The target is the tRNA threonylcarbamoyladenosine biosynthesis protein TsaE from Cellvibrionales.

Target sequence: MIIFGNLVGRILLDCRPEKAKKATLLFFEGDLGVGKTTICKGILNSSGYDGIVKSPTYNLVETYELASSRYHHFDFYRLGSPEELDYIGIRDYFQSGDICLVEWPDRGKGFLPAPDLCLKISAKRNGRELNIESKTQLGELCLNHLSIAKENQLGL

Starting binder sequence: ALKIRVRLPDNVSKAEGRRSIDNYFELFRLYNKLKKMPKNSKKYKKGKKKAKKLYKIIADFLGVDVD

Co-folded model of the target and the binder:
């Protein structure tokens, strides 16, 4: 999962605009321990962060100030109600040019915009299965890039 | 929607990881060139062989199932 996170992080930096006015938003869905935080760690690693990455269950958000970009890692597992997101100023994060990594996004239903990528992670024998979706132009660019990992698109 | 299967554990060195990610981006660039070529051309056939070699390396390294 860490290496896959490295790949995703490199693709995000390659596809996103240099002067983004809106956040690049990724949702991570799946059960406890499925690998959501490990992918987030891999993404942060791709921007040069090699420290400890833990899900911010108590503070809801952890911010990483890196040379290439600023990252906000969210965990909504313990969110009491979606209205609490207004208290932390969630809309300001989405209007930044930053990268937002959101674990348990369903807990914030109604207060979150459509993500650029939604990664749905399930356990499989000897690994994980990721079902990755997008509703945005940026997300579709990233999916096209990621499609090489599944199968060659030229019928090779 | 895109469905990818990742093999675990992915215990790969940082150097191996970087090299394989670089190979992934080389394959992506090659794929985009091949999309613009006639499928019966010499350049297409040569490029297709190179793409197959790179894909084999990437699939083995990333632990991604080739379905």
């Amino acid at each position: 999962m860490i290496i896959f996170g490295n790949l995703v992080g490199r693709i995000l930096l390659d596809c996103r605009p240099e002067k983004a006015k809106k956040a690049t938003l990724l949702f991570f869905e799946g059960d406890l321990g499925v690998g959501k935080t490990t992918i987030c760690k891999g993404i942060l690693n791709s921007s040069g962060y090699d420290g400890i990455v833990k899900s911010p269950t108590y503070n809801l958000v952890e911010t990483y100030e890196l040379a290439s970009s600023r990252y906000h890692h969210f965990d909504f597992y313990r969110l009491g109600s979606p209205e609490e997101l207004d208290y932390i100023g969630i809309r300001d994060y989405f209007q930044s040019g930053d990268i937002c990594l959101v674990e348990w996004p369903d807990r914030g239903k109604g207060f979150l915009p459509a993500p650029d990528l939604c990664l749905k992670i399930s356990a499989k024998r000897n690994g994980r299965e990721l079902n990755i979706e997008s509703k945005t132009q940026l997300g579709e660019l990233c999916l096209n890039h990621l499609s090489i990992a599944k199968e060659n698109q030229l019928g090779l | 929607a895109l469905k990818i299967r990742v093999r675990l554990p992915d215990n790969v060195s940082k150097a191996e990881g970087r090299r394989s990610i670089d190979n992934y981006f080389e394959l992506f660039r090659l794929y985009n060139k091949l999309k613009k070529m006639p499928k019966n051309s010499k350049k297409y056939k040569k490029g297709k062989k190179k793409a197959k070699k790179l894909y084999k390396i990437i699939a083995d390294f990333l632990g991604v199932d080739v379905d």

All structures and binding changes here are computed predictions, not measurements.

Problem: Binder Ile4 rests against target Phe4 and pairs backbones with target Leu130. Can we order I4V without worrying about losing predicted binding?

Solution: Yes, binding should hold about steady. Val4 keeps both interactions, so the extra methyl group seems dispensable. The starting design remains the current lead.

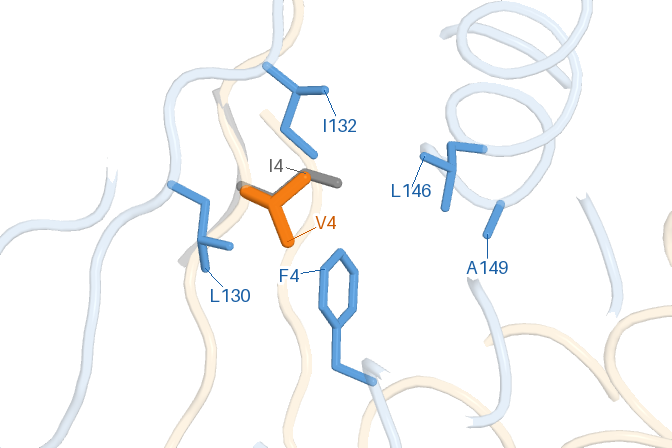
I4V near target Phe4 and Leu130, with the old side chain gray, the new one orange and target residues blue. Throughout, dashed lines are the polar contacts of just the one model drawn; the discussion ignores those that don't recur across predictions.

Problem: Binder Asp10, in a loop, only grazes target Met1. For predicted binding, is D10T an upgrade or a downgrade?

Solution: A large upgrade, and it becomes the current lead. Thr10 forms a backbone hydrogen bond with target Asn126 and touches Gly127. The binder's first strand slides along the target's, with binder Leu2 now pairing with target Ser134 instead of Ile132. Threonine favors extended backbones, which may support this longer pairing.

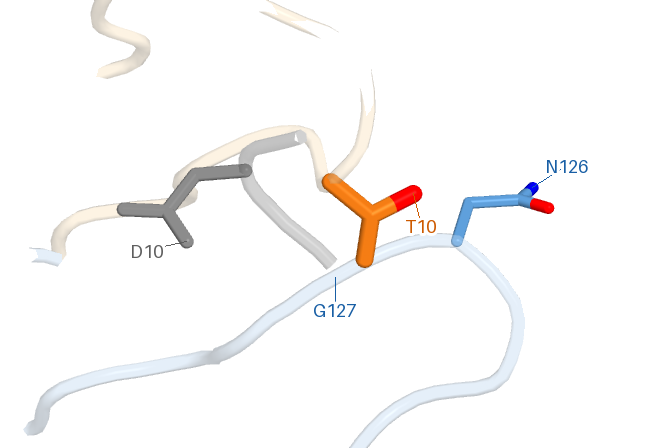
D10T beside target Asn126 and Gly127, with the old binder overlaid on the new pose.

Problem: Binder Leu8 contacts target Phe4 and Leu130 and pairs with Arg128, while binder Ala51 touches target Leu154. Would L8D+A51F be worth keeping?

Solution: No, predicted binding declines sharply. Phe51 reaches target Glu151, Leu154 and Leu156, but Asp8 has no stable contact and the strand slips back to its earlier pairing. A charge in a hydrophobic site is the likelier culprit.

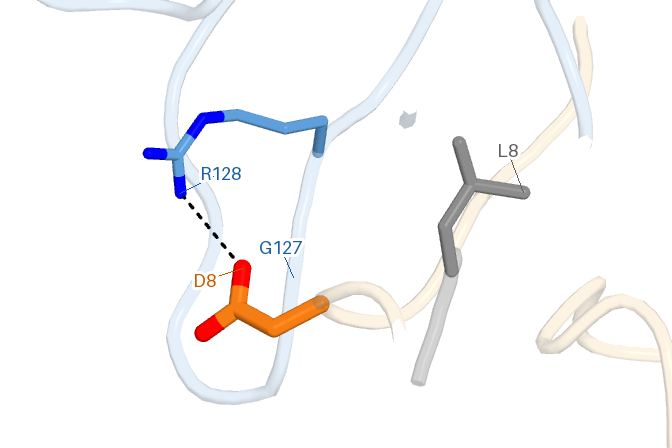
L8D near target Gly127 and Arg128, with the old binder overlaid on the new pose.

Problem: Binder Phe28 lies against target His145 and Ile148, and binder Val64 against target Ala149. Suppose F28N+V64E were present. Would the model see a poorer binder?

Solution: Yes, a far poorer one, which it cannot place reliably. Both mutations make a nonpolar contact polar, and either could be responsible.

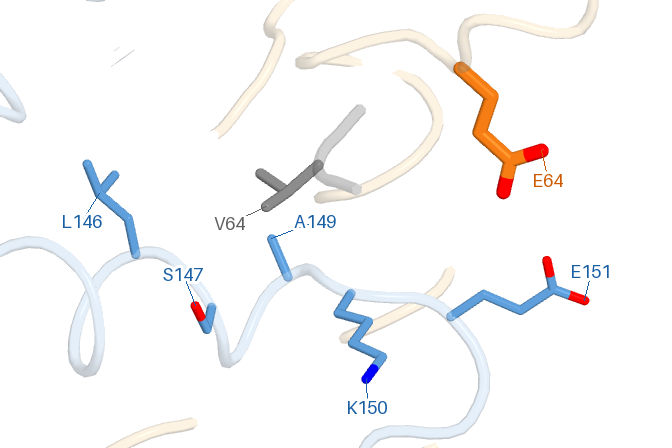
V64E near target Ala149 and Lys150, overlaid on the earlier pose.

Problem: Binder Phe61 touches target Ile3, and binder Leu62 touches target Phe4 and Ala149. Can we safely order F61V+L62W?

Solution: No, binding is predicted to drop steeply. Val61 loses touch with the target, and Trp62 exchanges leucine's partners for target Leu7. Valine may be too short and tryptophan too bulky, though their effects are not separated.

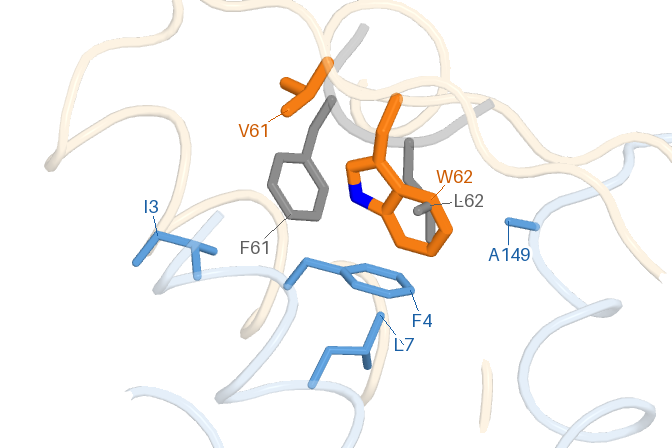
F61V+L62W among target Ile3, Phe4, Leu7 and Ala149.

Problem: Binder Ala1 touches target Lys135 and hydrogen-bonds through its backbone to Glu140. Binder Leu8 sits against target Phe4 and Leu130. Is A1S+L8V an upgrade or a downgrade?

Solution: A predicted upgrade, and the current lead takes both. Ser1 keeps alanine's contacts, while Val8 keeps leucine's and adds target Met1. Valine is hydrophobic and suits strands, which may explain the gain, although serine could contribute.

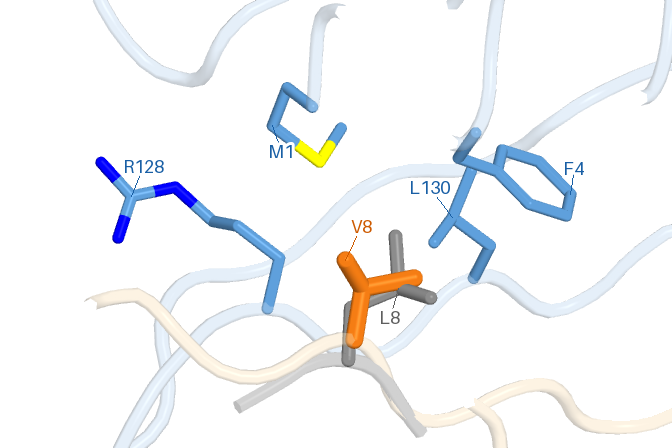
L8V with target Met1, Phe4, Arg128 and Leu130.

Problem: Binder Leu2 contacts target Glu140 and Leu143. Binder Arg7 and Pro9 skim the target's Asn126–Arg128 turn, and binder Lys14 has no regular partner. Would L2M+R7T+P9Y+K14E be worth adopting?

Solution: Yes, predicted binding improves, and all are carried forward. Met2 extends to target Asn144, and Thr7 hydrogen-bonds to target Lys124. Tyr9 stays peripheral, and Glu14 brushes target Ile3. Removing a positive charge near Lys124 may help, but the credit belongs to the set.

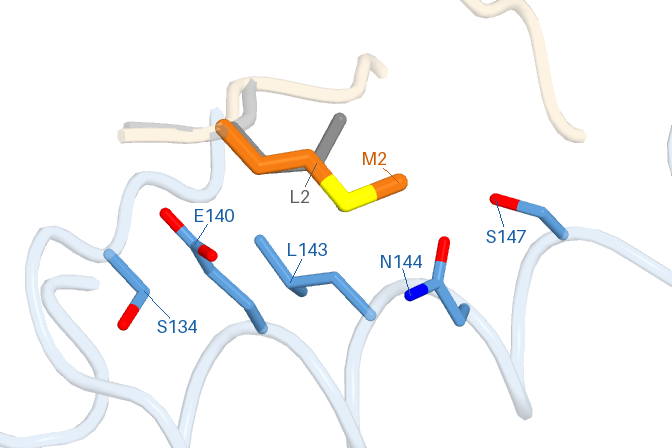
L2M with target Glu140, Leu143 and Asn144.

Problem: Binder Ile4 now contacts target Leu143 and Leu146, and binder Val6 contacts target Phe4, Leu130 and Ile132. Binder Leu27 and Leu62 touch target Ile148 and Phe4, respectively. Would I4Q+V6L+L27Q+L62R make a poorer binder?

Solution: Yes, a much poorer one in the model, with no dependable binding arrangement. Glutamine and arginine probably suit these greasy surfaces badly, though no single mutation can be blamed.

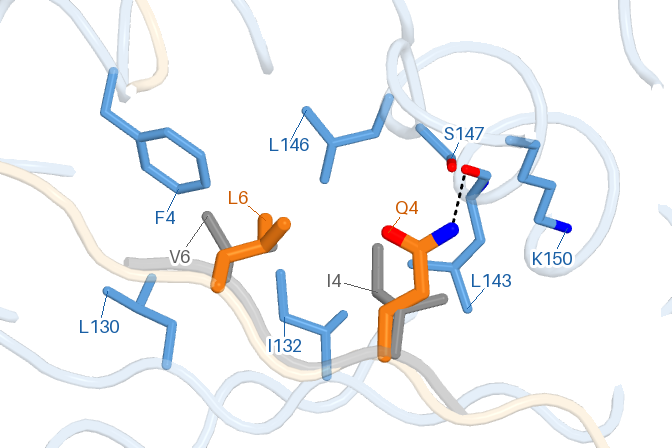
I4Q+V6L near target Phe4, Leu130, Leu143 and Leu146.

Problem: Binder Ile21 touches target Ile3, Asn6 and Arg10, and binder Tyr55 lies along target Ala149 to Glu151. Can we order I21V+Y55R without fear of losing binding?

Solution: Yes, predicted binding holds roughly steady. Val21 moves to target Leu7, and Arg55 retains only target Glu151. Neither position appears to demand its original side chain, but the current lead stays.

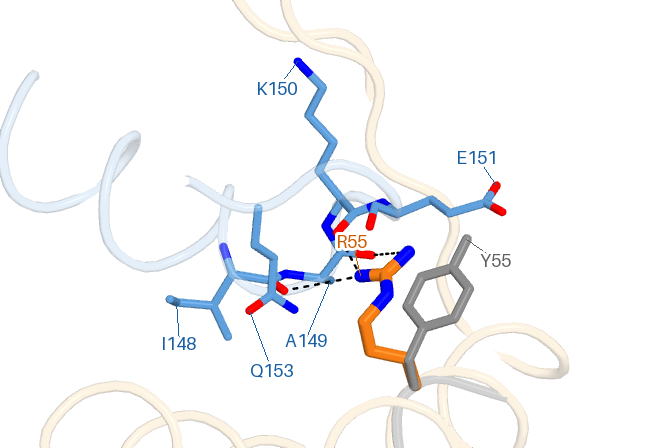
Y55R near target Ala149, Lys150 and Glu151.

Problem: Binder Lys3 touches target Glu133. Binder Tyr24 nestles among target Leu7, Ile11, His145 and Ile148, hydrogen-bonding to His145 and the Leu146 backbone. Is K3N+Y24V an upgrade or a downgrade?

Solution: A large predicted downgrade. Asn3 still touches target Glu133, but Val24 keeps only target Leu7. Losing a ring that both fills the site and forms hydrogen bonds is the likely cost.

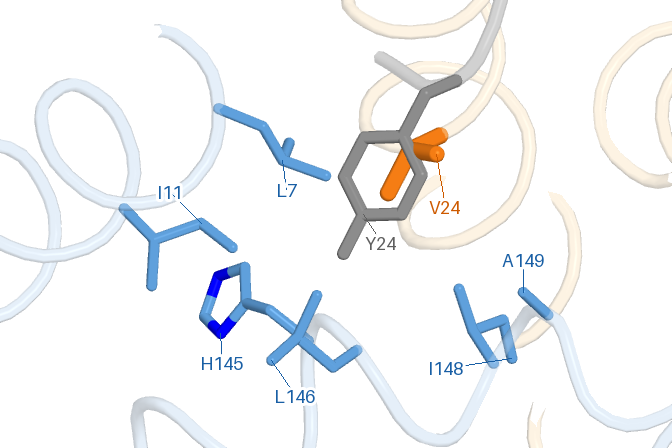
Y24V among target Leu7, Ile11, His145 and Ile148.

Problem: Binder Phe28 covers target His145 and Ile148, and binder Tyr55 meets target Ala149 to Glu151. Binder Asn11 and Val66 make only glancing contacts. Would N11V+F28N+Y55K+V66S be worth keeping?

Solution: No, predicted binding falls heavily. Asn28 loses target His145, while Lys55 bonds to the backbone of target Lys150 and Leu156. Val11 and Ser66 contribute little contact. Both variants containing F28N fare badly, suggesting that the ring matters without proving it.

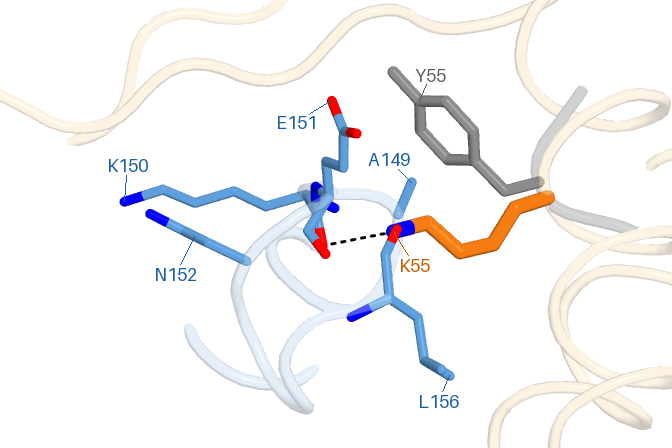
Y55K near target Lys150, Glu151 and Leu156.

Problem: Binder Ile21 contacts target Ile3, Asn6 and Arg10, and binder Phe61 contacts target Ile3 and Phe4. Binder Lys48 and Ala51 graze target Leu154. Suppose I21L+K48R+A51F+F61V were present. Would binding be poorer?

Solution: Yes, it is predicted to be poorer. Leu21 touches target Asn6 and Leu7, and Arg48 and Phe51 engage target Leu154, but Val61 again falls out of contact. Gains on the target's tail may not repay losses on its first helix.

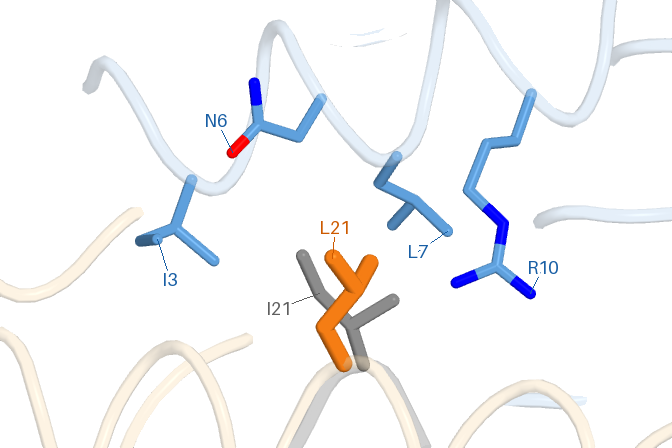
I21L with target Ile3, Asn6, Leu7 and Arg10.

Problem: Binder Ile21 meets the target's first helix, Tyr24 bonds to target His145, Tyr55 lies by target Glu151, and Leu62 touches target Phe4. Can we order I21V+Y24H+Y55R+L62Y without sacrificing binding?

Solution: Yes, binding should improve, and this becomes the current lead. His24 preserves a ring and hydrogen bonds to target His145, while Tyr62 spans target Phe4, Leu7 and Ala149. Val21 touches target Leu7 and Arg10, and Arg55 bonds to the backbone of target Ile148 and Leu156. Since I21V+Y55R was neutral, the gain probably needs His24, Tyr62 or both.

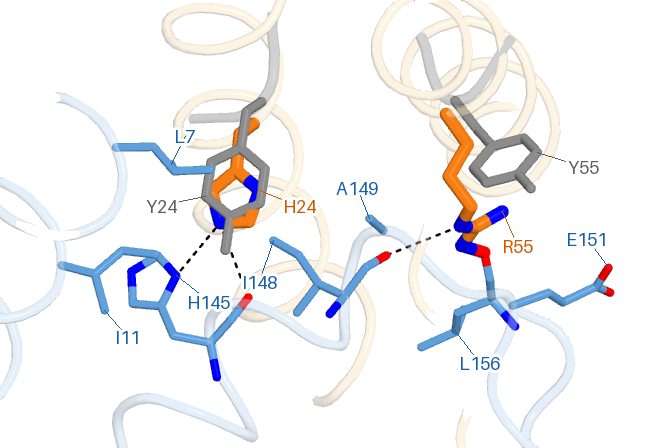
Y24H+Y55R with target Leu7, His145, Ile148 and Leu156.

Problem: Binder Tyr31 touches target Ile148 and Leu156, while binder Asp67 has no lasting contact. Is Y31H+D67L an upgrade or a downgrade?

Solution: A predicted upgrade, and both are carried forward. His31 keeps the same partners and Leu67 just brushes target Asn131, so these contacts explain little. Elsewhere, binder Arg5 gains a salt bridge to target Glu129 and a hydrogen bond to Asn131, perhaps freed by the removal of Asp67's charge.

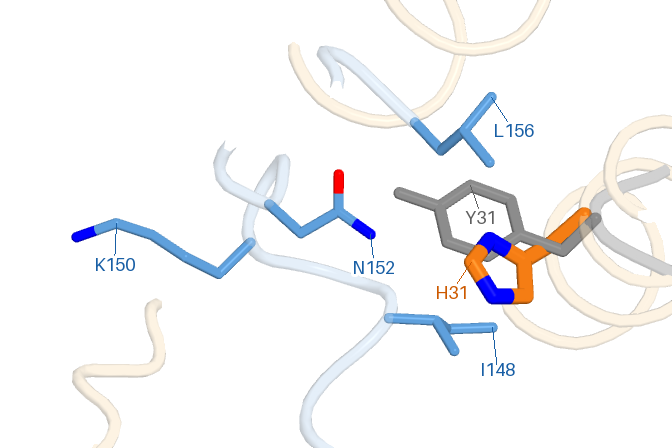
Y31H with target Ile148 and Leu156.

Problem: Binder Ile4 touches target Leu143 and Leu146, Thr7 bonds to target Lys124, Arg55 bonds to the target's tail, and Tyr62 reaches target Phe4. Would I4V+T7N+R55Y+Y62F be worth adopting?

Solution: No, predicted binding declines. Val4 loses target Leu146, and Asn7 keeps its hydrogen bond but packs less. Tyr55 gives up arginine's backbone bonds, and Phe62 trades target Phe4 for Leu146. Several small losses may add up.

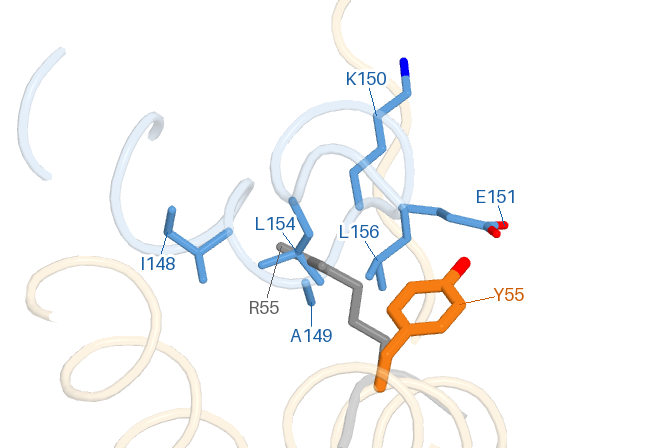
R55Y near target Ile148, Glu151 and Leu156.

Problem: Binder Ile4 pairs with target Ile132 and touches Leu143 and Leu146. Would I4V alone make the current lead a poorer binder?

Solution: No, it is predicted to be about as good, and the current lead stays. Val4 keeps the pairing and contacts target Ile132 and Leu143. This suggests that the preceding decline depends on the other mutations.

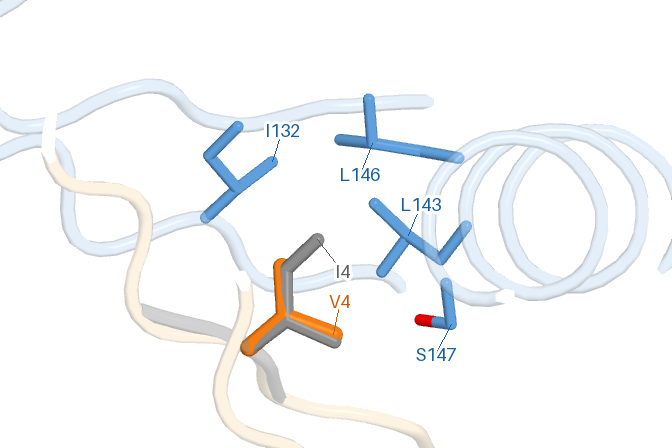
I4V with target Ile132, Leu143 and Leu146.

Problem: Binder Phe25 contacts target Leu7, Arg10, Ile11 and His145, and binder Lys52 grazes target Glu151. Can we safely order F25Y+K52N?

Solution: Yes, predicted binding hardly moves, and the current lead is unchanged. Tyr25 adds a hydrogen bond to target Asp14 but loses Ile11, and binder Asp22 loses its salt bridge to target Arg10. Asn52 stays marginal. The gains and losses may cancel.

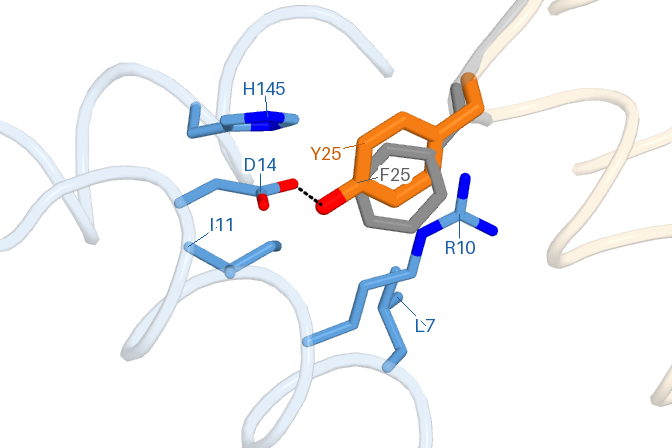
F25Y with target Arg10, Ile11, Asp14 and His145.

Problem: Binder Val6 pairs with target Leu130, and Asn11 skims target Asn126. Binder Lys48 touches target Gly155 and Leu156, and Asp65 forms a salt bridge with target Lys150. Is V6P+N11Y+K48E+D65T an upgrade or a downgrade?

Solution: A severe predicted downgrade, with no trustworthy placement. Proline lacks the backbone hydrogen needed for strand pairing, making it the chief suspect, though removing the salt bridge could also hurt.

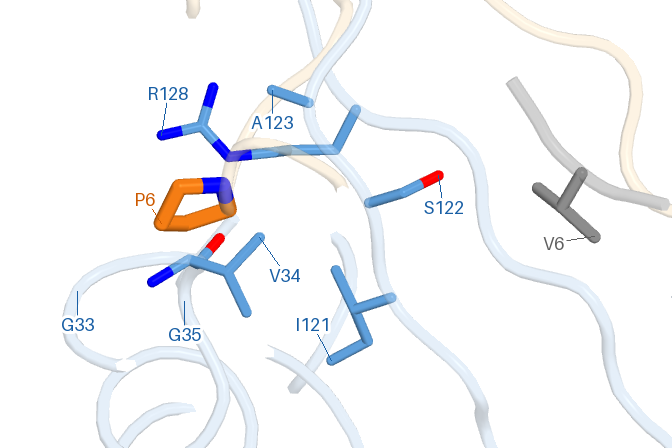
V6P near target Ser122, Ala123 and Arg128, overlaid on the earlier pose.

Problem: Binder Arg55 bonds to the backbone of target Ile148 and Leu156 and lies beside Glu151. Binder Val64 touches target Ser147. Would R55E+V64L be worth keeping?

Solution: No, predicted binding declines greatly. Leu64 adds contact with target Lys150, but Glu55 loses the backbone bonds and brings a negative charge close to target Glu151. Repulsion plausibly contributes.

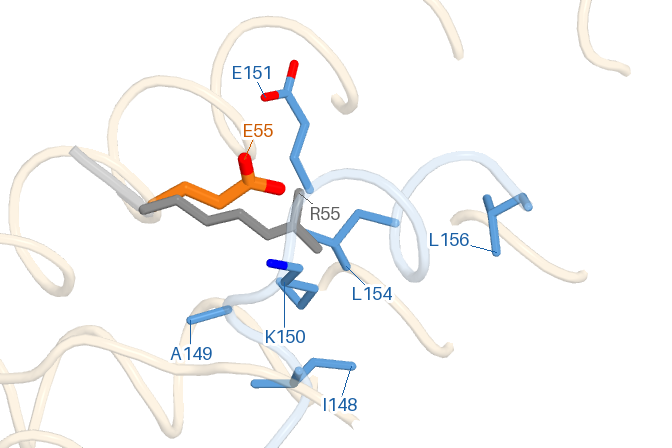
R55E with target Ile148, Glu151 and Leu156.

The best design overall is the current lead established by Y31H+D67L, predicted to bind far better than the start.

Final sequence: SMKIRVTVYTNVSEAEGRRSVDNHFELFRLHNKLKKMPKNSKKYKKGKKKAKKLRKIIADFYGVDVL

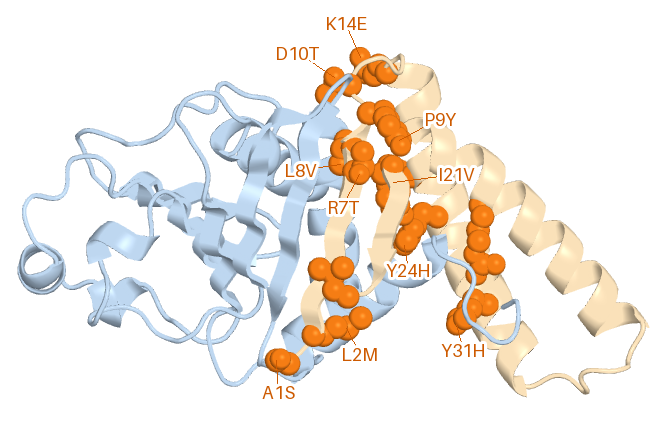
The final complex, with the target pale blue, the binder pale orange and side chains that differ from the start as orange spheres.

The predictions favor a binder strand paired along target Asn126 to Ser134, with Thr10 supporting that alignment. Binder positions 4, 6 and 8 suit branched hydrophobic residues, with isoleucine or valine equally acceptable at 4. Thr7 and Arg5 offer polar partners to target Lys124 and Glu129.

Against the target's helices, the predictions favor rings: histidine or tyrosine at binder position 24, phenylalanine or tyrosine at 25, phenylalanine at 28 and 61, and tyrosine at 62. These cover target Ile3, Phe4, Leu7, His145 and Ile148. Near the target's tail, arginine at binder position 55 supplies backbone hydrogen bonds, and Asp65 complements target Lys150.

The patterns to avoid, inferred mostly from combined mutations, are proline in the middle of the paired strand, polar or charged residues at hydrophobic contacts, small replacements for the rings at 24, 28 and 61, and a negative charge beside target Glu151.